User: The target is a polyketide cyclase from Actinomycetota, possibly just one domain of it: MARYSFVDEWLVPASPEAVYALLSRPVRYPEWWGDAFLRGEGDEGPAAPGKRARLLTRGLLPYRLRWELVCLEAAPPTRLVSGITGDFEGEGIWTIAEAPGGGTRAVLEWNVDVRKPLVRELTPLLRPLFAWNHGWAMRRGHERIVSLLETGAGRRSPLLPKLVEARAQAIPPVG
The starting design is a 72-residue minibinder: DPYKRAGRFFLAAWLPIAELDDDPEPPLTLEEAREFVRRARERIDAAEFSSLDEVGDAIFDLRNEFEREVAQ

A model of the two together, with the target as the first chain:
């Protein structure tokens, strides 16, 4: 009964395809979202139903969570649905679309129970802490994906096909 | 100062979680976790904040410094 529901929006100056390519490879999250994702192991390549990624993550405060994503639905470039098990249990849904004014709007719906015993018993007192941690991890991920897809214009990397596409469609961040 | 109060609350709420964490390989020992909280409170008390994001950034910076110190 330690249920948390969050909705987060990312605005990224790149194509939906470029954003989807990064979000659909959770084993690779540590490469760009390393502030929160320490390790990913499992099925490589873009998401497909049944593919799994075992994740070691950390919060803003020194604490580790071990959990697994299982792809339930992958509809490139618009939608990813994952089942979640382990220290988190529930589901995560990315919805990805062109943003008004250009670039991409990516929305995460994150609906999970936290399965750590003490957290489970103290959930009402801990909600603000875990909300703050989730918001921090999402803000860092947002900043990292924007930085990656903007700066990729001048780099040659293993992600080159996605970065070339993103550079052609990138717009400056608002604000 | 609401942002300092929030940061102090989050540290206080976190410490019992760290003390009772059942992870097989916790990032900090109990003594390290207590020292982290002490230094984090000092960092928060010494700074000015205009958002919870800024509090989080200060704590994250300290966490990175602390992890480097412990690894050495």
């Amino acid at each position: 009964m330690a249920r948390y529901s969050f909705v987060d929006e990312w605005l990224v100056p790149a194509s939906p395809e470029a954003v989807y390519a990064l979000l659909s490879r959770p084993v690779r999250y540590p490469e760009w979202w390393g502030d929160a994702f320490l390790r990913g192991e499992g099925d490589e390549g873009p998401a497909a139903p049944g593919k799994r990624a075992r994740l070691l993550t950390r919060g803003l405060l020194p604490y580790r969570l071990r959990w697994e994503l299982v792809c339930l639905e992958a509809a490139p470039p618009t939608r990813l649905v994952s089942g979640i098990t382990g220290d988190f249990e529930g589901e995560g849904i990315w919805t990805i679309a062109e943003a008004p004014g250009g670039g991409t709007r990516a929305v995460l719906e994150w609906n999970v129970d936290v399965r750590k015993p003490l957290v489970r018993e103290l959930t009402p007192l801990l909600r603000p802490l875990f909300a703050w941690n989730h918001g921090w991890a999402m803000r860092r991920g947002h900043e990292r994906i924007v930085s990656l897809l903007e700066t990729g214009a001048g780099r040659r990397s293993p992600l080159l096909p996605k970065l070339v596409e993103a550079r052609a469609q990138a717009i400056p961040p608002v604000g | 100062d609401p942002y300092k109060r929030a940061g102090r609350f989050f540290l206080a709420a976190w410490l019992p979680i760290a003390e009772l964490d059942d992870d097989p390989e916790p990032p900090l020992t109990l003594e390290e976790a207590r020292e982290f909280v002490r230094r984090a409170r000092e960092r928060i008390d010494a700074a000015e904040f205009s958002s919870l994001d800024e509090v989080g950034d200060a704590i994250f910076d300290l966490r990175n410094e602390f992890e480097r110190e412990v690894a050495q």
How does it sit?

Reply: All structures and binding effects here are inferred by computation, not observed. The binder's first helix lays F10, W14, I17 and L20 on a hydrophobic stretch of the target that includes L61, P62, L118 and W132. Acidic residues in the following loop pair with target K116 and R66. The third helix sets F60 against target W136, flanked by salt bridges to target R139 and R58.

User: What does F9->E do?

Reply: This change is predicted to be neutral. In the first helix, F9 only grazes target L125, and glutamate finds no lasting partner, so little seems at stake in this pose.

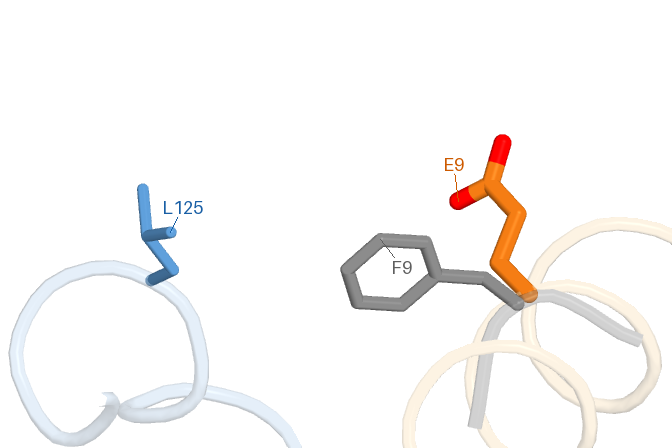
F9->E near target L125, with the old side chain gray, the new one orange and target residues blue. Here and below, any dashes link polar atoms that lie close in one sampled model; a bond that most other predictions lack is treated as absent in the text.

User: And F10->D?

Reply: It is predicted to destabilize the complex severely. F10 rests on target P128, L129 and W132, while the mutant cannot be placed reliably. A charge probably suits this oily surface poorly.

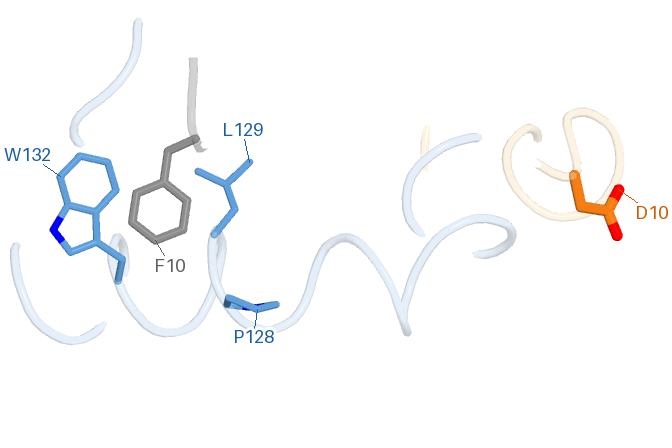
F10->D laid onto the earlier pose, with target P128, L129 and W132.

User: What about E67->L?

Reply: The mutant performs about as well in silico. The third helix loses its salt bridge to target R58, while binder D23 gains one to target R64, which may compensate.

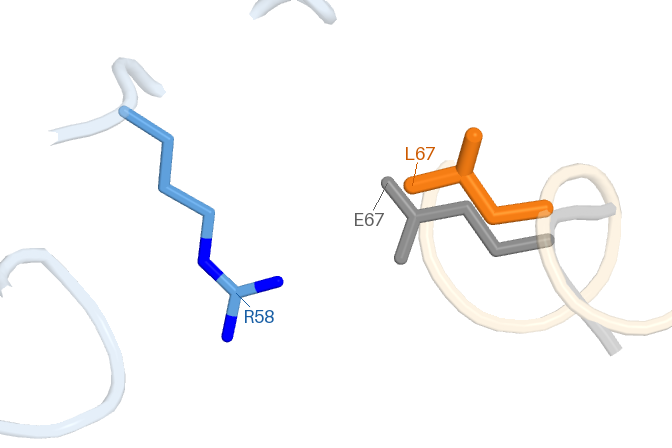
E67->L beside target R58.

User: How does D53->E fare?

Reply: The modelled interface is no better or worse. The longer acid still lies against target R139 but drops the salt bridge, which appears dispensable. The starting design remains the current lead.

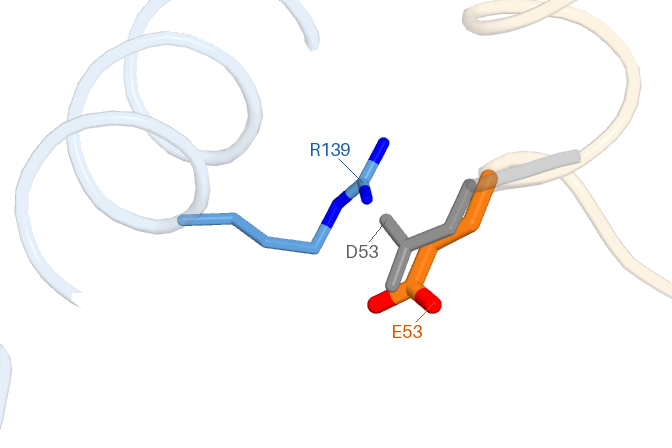
D53->E beside target R139.

User: What about L20->P with F60->Y?

Reply: The modelled interface deteriorates. Proline gives up leucine's contact with target L118 and may distort the first helix. Tyrosine adds a hydrogen bond to target D35 and keeps W136, but leaves target L60. Either change could be responsible.

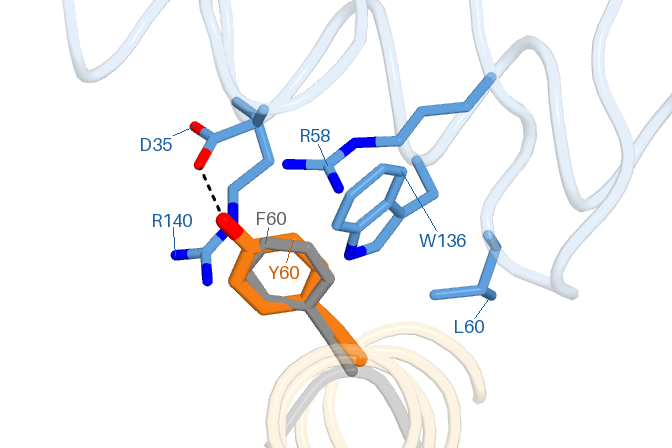
F60->Y among target D35, R58, L60, W136 and R140.

User: And I17->A?

Reply: This mutant outperforms the start in silico and becomes the current lead. Isoleucine lies on target V119, L126 and F130, whereas alanine meets P62 and L118. Binder F10 now reaches target L60 and L61, and binder W14 moves its hydrogen bond from the backbone of target P62 to that of L60. The smaller side chain may help the helix settle against this loop.

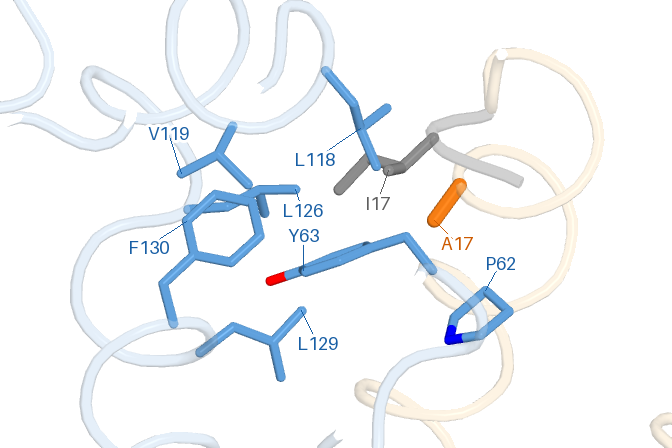
I17->A with target P62, L118, V119, L126 and F130.

User: What happens with R63->L?

Reply: It is predicted to be deleterious. Although binder R63 sits near the like-charged target R58, it donates hydrogen bonds to the backbone of target G59 and L61. Leucine cannot, and those bonds probably outweigh the repulsion.

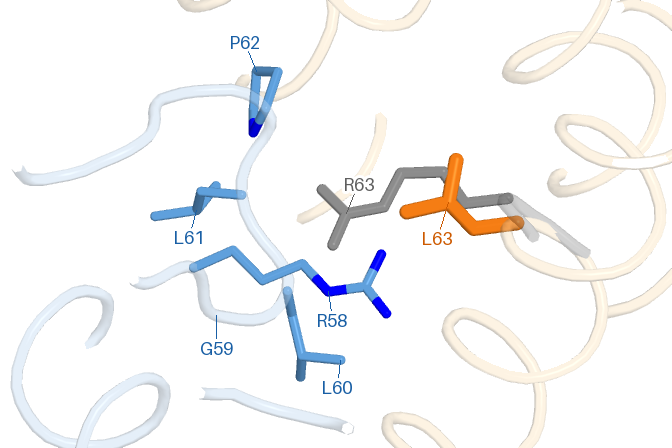
R63->L beside the target loop from R58 to P62.

User: And P26->A together with A33->R?

Reply: The pair underperforms the current lead in silico. P26, in the binder's loop, only brushes target R64, and neither new side chain engages the target. Binder D22 loses its salt bridge to target K116 while binder E25 gains others, so the contacts offer no clear explanation.

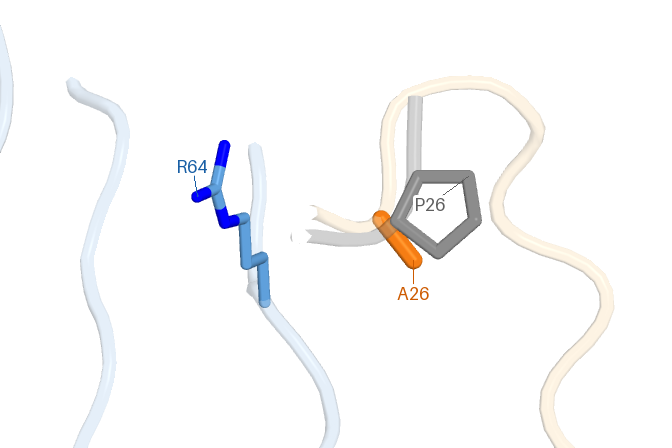
P26->A near target R64.

User: What about D23->K with E54->L?

Reply: Together they are predicted to destabilize the complex. D23 pairs with target R64 and R66, whereas lysine merely skims target K116. Binder position 54 holds no lasting contact either way. Reversing a charge beside arginines is the likelier cause, though it is not tested alone.

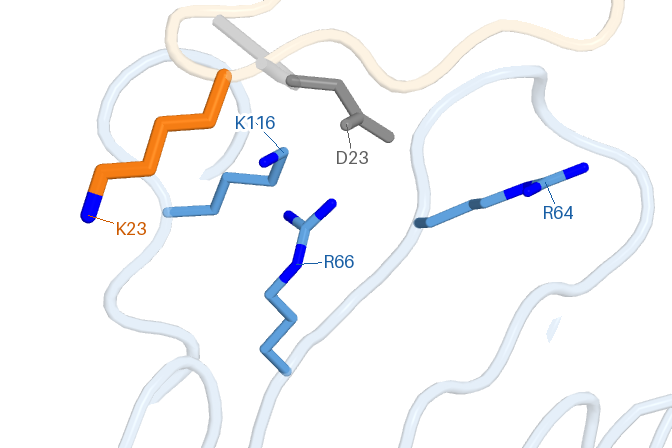
D23->K with target R64, R66 and K116.

User: How do A17->I and V70->A fare?

Reply: With these, the modelled interface deteriorates. Isoleucine lies on target Y63, V119 and L126, and binder F10 and W14 lose their hold on target L60, much as in the starting pose. Binder position 70 stays off the interface, but its contribution cannot be separated out.

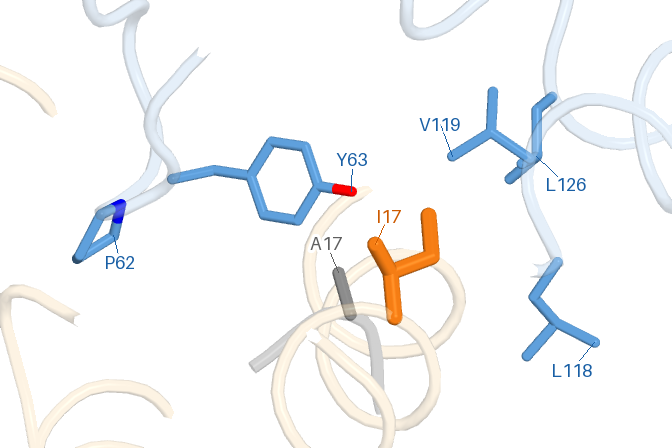
A17->I with target P62, Y63, L118, V119 and L126.

User: And F9->A?

Reply: The change is predicted to be deleterious. In the current lead, F9 rests on target L126. Alanine loses that contact, and binder F10 and W14 slip off target L60. Since glutamate is tolerated in the starting design, the ring's value seems to depend on how the helix sits.

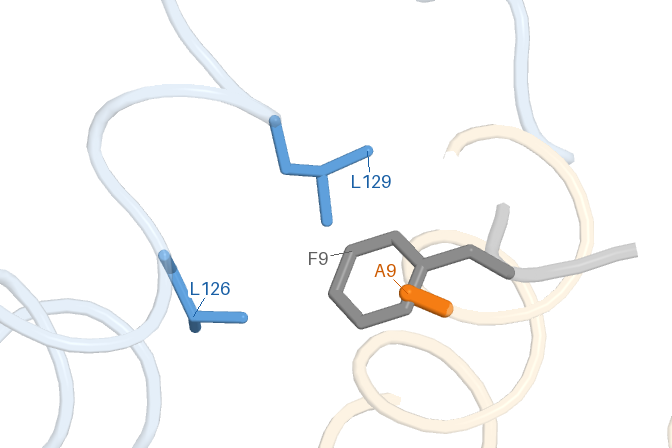
F9->A near target L126 and L129.

User: What about A17->I with L20->M?

Reply: This combination is predicted to stabilize the complex, and it becomes the current lead. Isoleucine now keeps alanine's partners, target P62 and L118, and adds Y63, while binder F10 and W14 stay on target L60. Methionine extends from target L118 to L122. Its flexible chain may help accommodate the isoleucine, so small size at position 17 is apparently not essential.

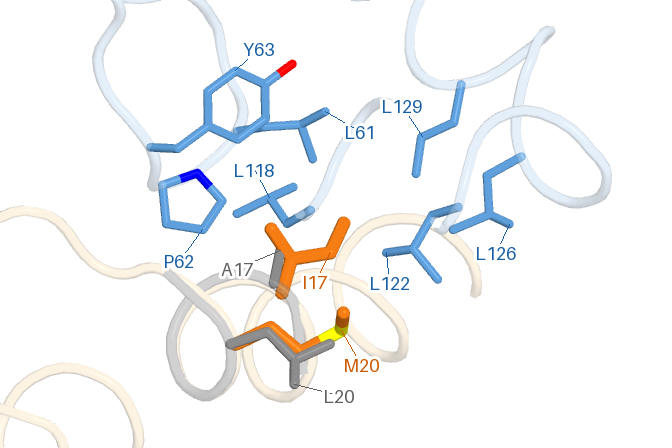
A17->I and L20->M with target P62, Y63, L118 and L122.

User: And P16->V with M20->L?

Reply: The pair is predicted to be neutral. Binder position 16 has no lasting target contact in either form. Leucine keeps target L118 but loses L122, while binder I17 gains target L61. Methionine therefore seems replaceable, at least alongside this valine.

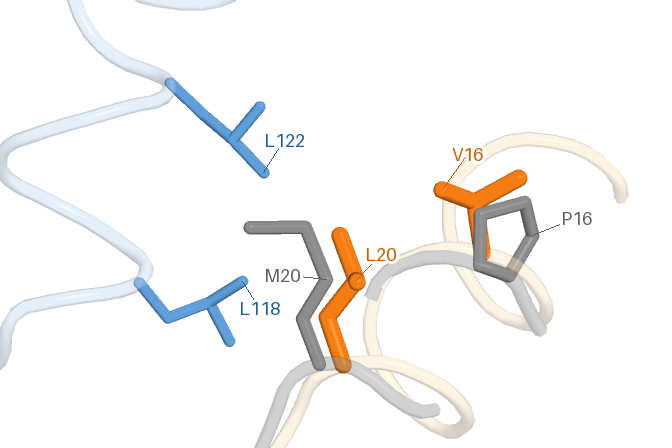
M20->L and P16->V, with target L118 and L122.

User: What do F10->D and F60->P do?

Reply: The mutant underperforms drastically in silico, with no dependable pose. F10 had covered target L60, L61, L129 and W132, and F60 target D35, R58, W136 and R140. Proline probably disrupts the third helix, but F10->D alone is severely deleterious in the starting design, so proline's share is unknown.

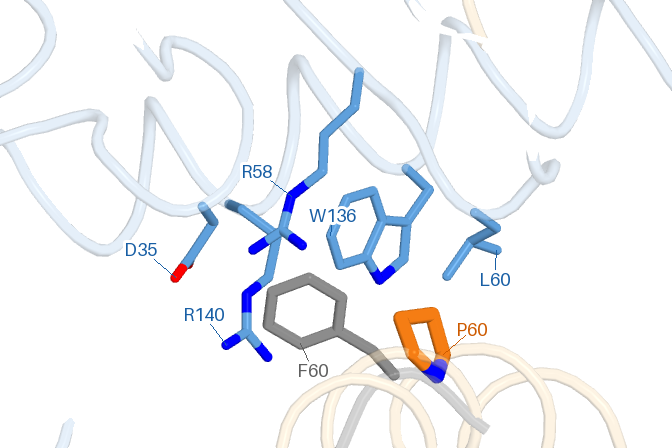
F60->P laid onto the earlier pose, with target D35, R58, L60, W136 and R140.

User: How do P26->A and A33->R fare on the current lead?

Reply: Here they leave the modelled interface about as good as before. Alanine stays clear of the target, and the arginine, on the second helix, just grazes target P62. Binder D22 again loses target K116 as binder E25 gains target R66. The contacts do not show why the pair is tolerated on this background.

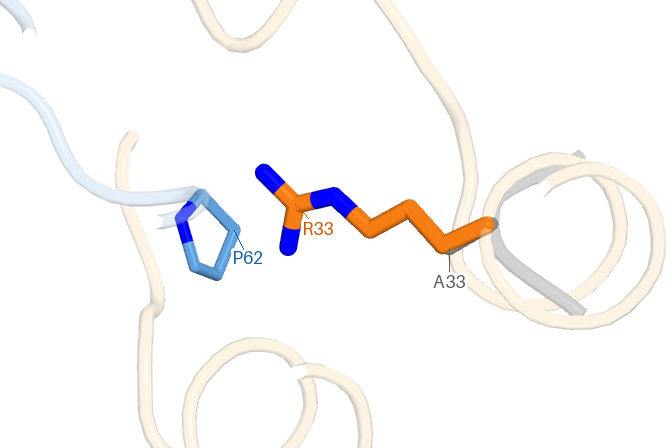
A33->R near target P62.

User: And W14->I with N64->Q?

Reply: They are predicted to be neutral. Isoleucine keeps target P62 but loses tryptophan's contact with L61 and its backbone hydrogen bond to L60. Binder I17 picks up target L61, perhaps filling in. Glutamine preserves asparagine's hydrogen bond to target R58.

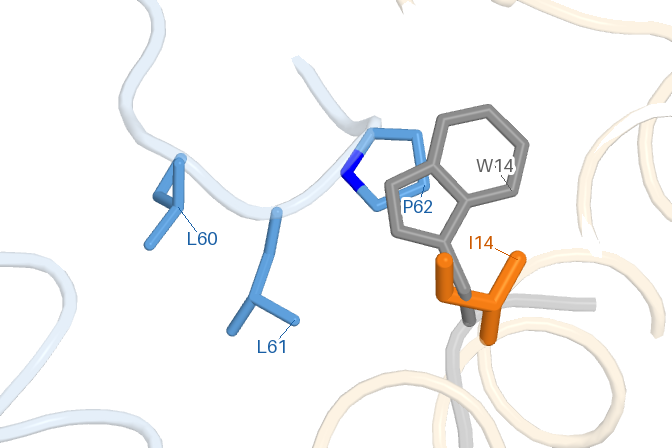
W14->I beside target L60, L61 and P62.

User: Which design is best overall?

Reply: The mutant carrying A17->I and L20->M: DPYKRAGRFFLAAWLPIAEMDDDPEPPLTLEEAREFVRRARERIDAAEFSSLDEVGDAIFDLRNEFEREVAQ

Its modelled interface is confident, and it far outperforms the start in silico. With I17 restored, the only net change is L20->M. That favors methionine, though the neutral return to leucine alongside P16->V cautions against crediting its contact with target L122 alone.

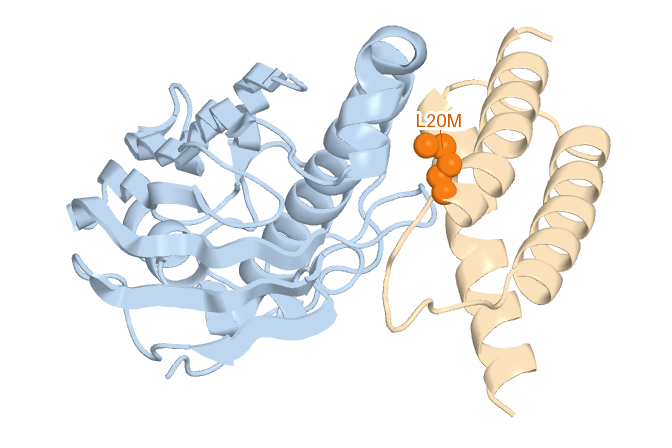
The final complex, target pale blue and binder pale orange, with the side chain that differs from the start as orange spheres.

User: What does this target want from a binder?

Reply: The predictions favor a hydrophobic first helix seated against the target's L60 to Y63 loop. Binder F10 has the clearest support, as an aromatic ring spanning target L60, L61 and W132. Binder positions 14, 17 and 20 suit nonpolar side chains, with alanine or isoleucine at 17 depending on its neighbors and methionine at 20 reaching target L118 and L122. Binder F9 can matter in this pose.

On the third helix, the predictions favor R63 for its hydrogen bonds to the target backbone. They also support keeping F60 against target W136 and an acidic binder loop facing target R64, R66 and K116, though that evidence comes from paired changes. The salt bridges of binder D53 and E67 look individually dispensable.

Avoid aspartate at binder position 10 and leucine at 63, and be wary of lysine at 23 or proline at helical positions 20 and 60.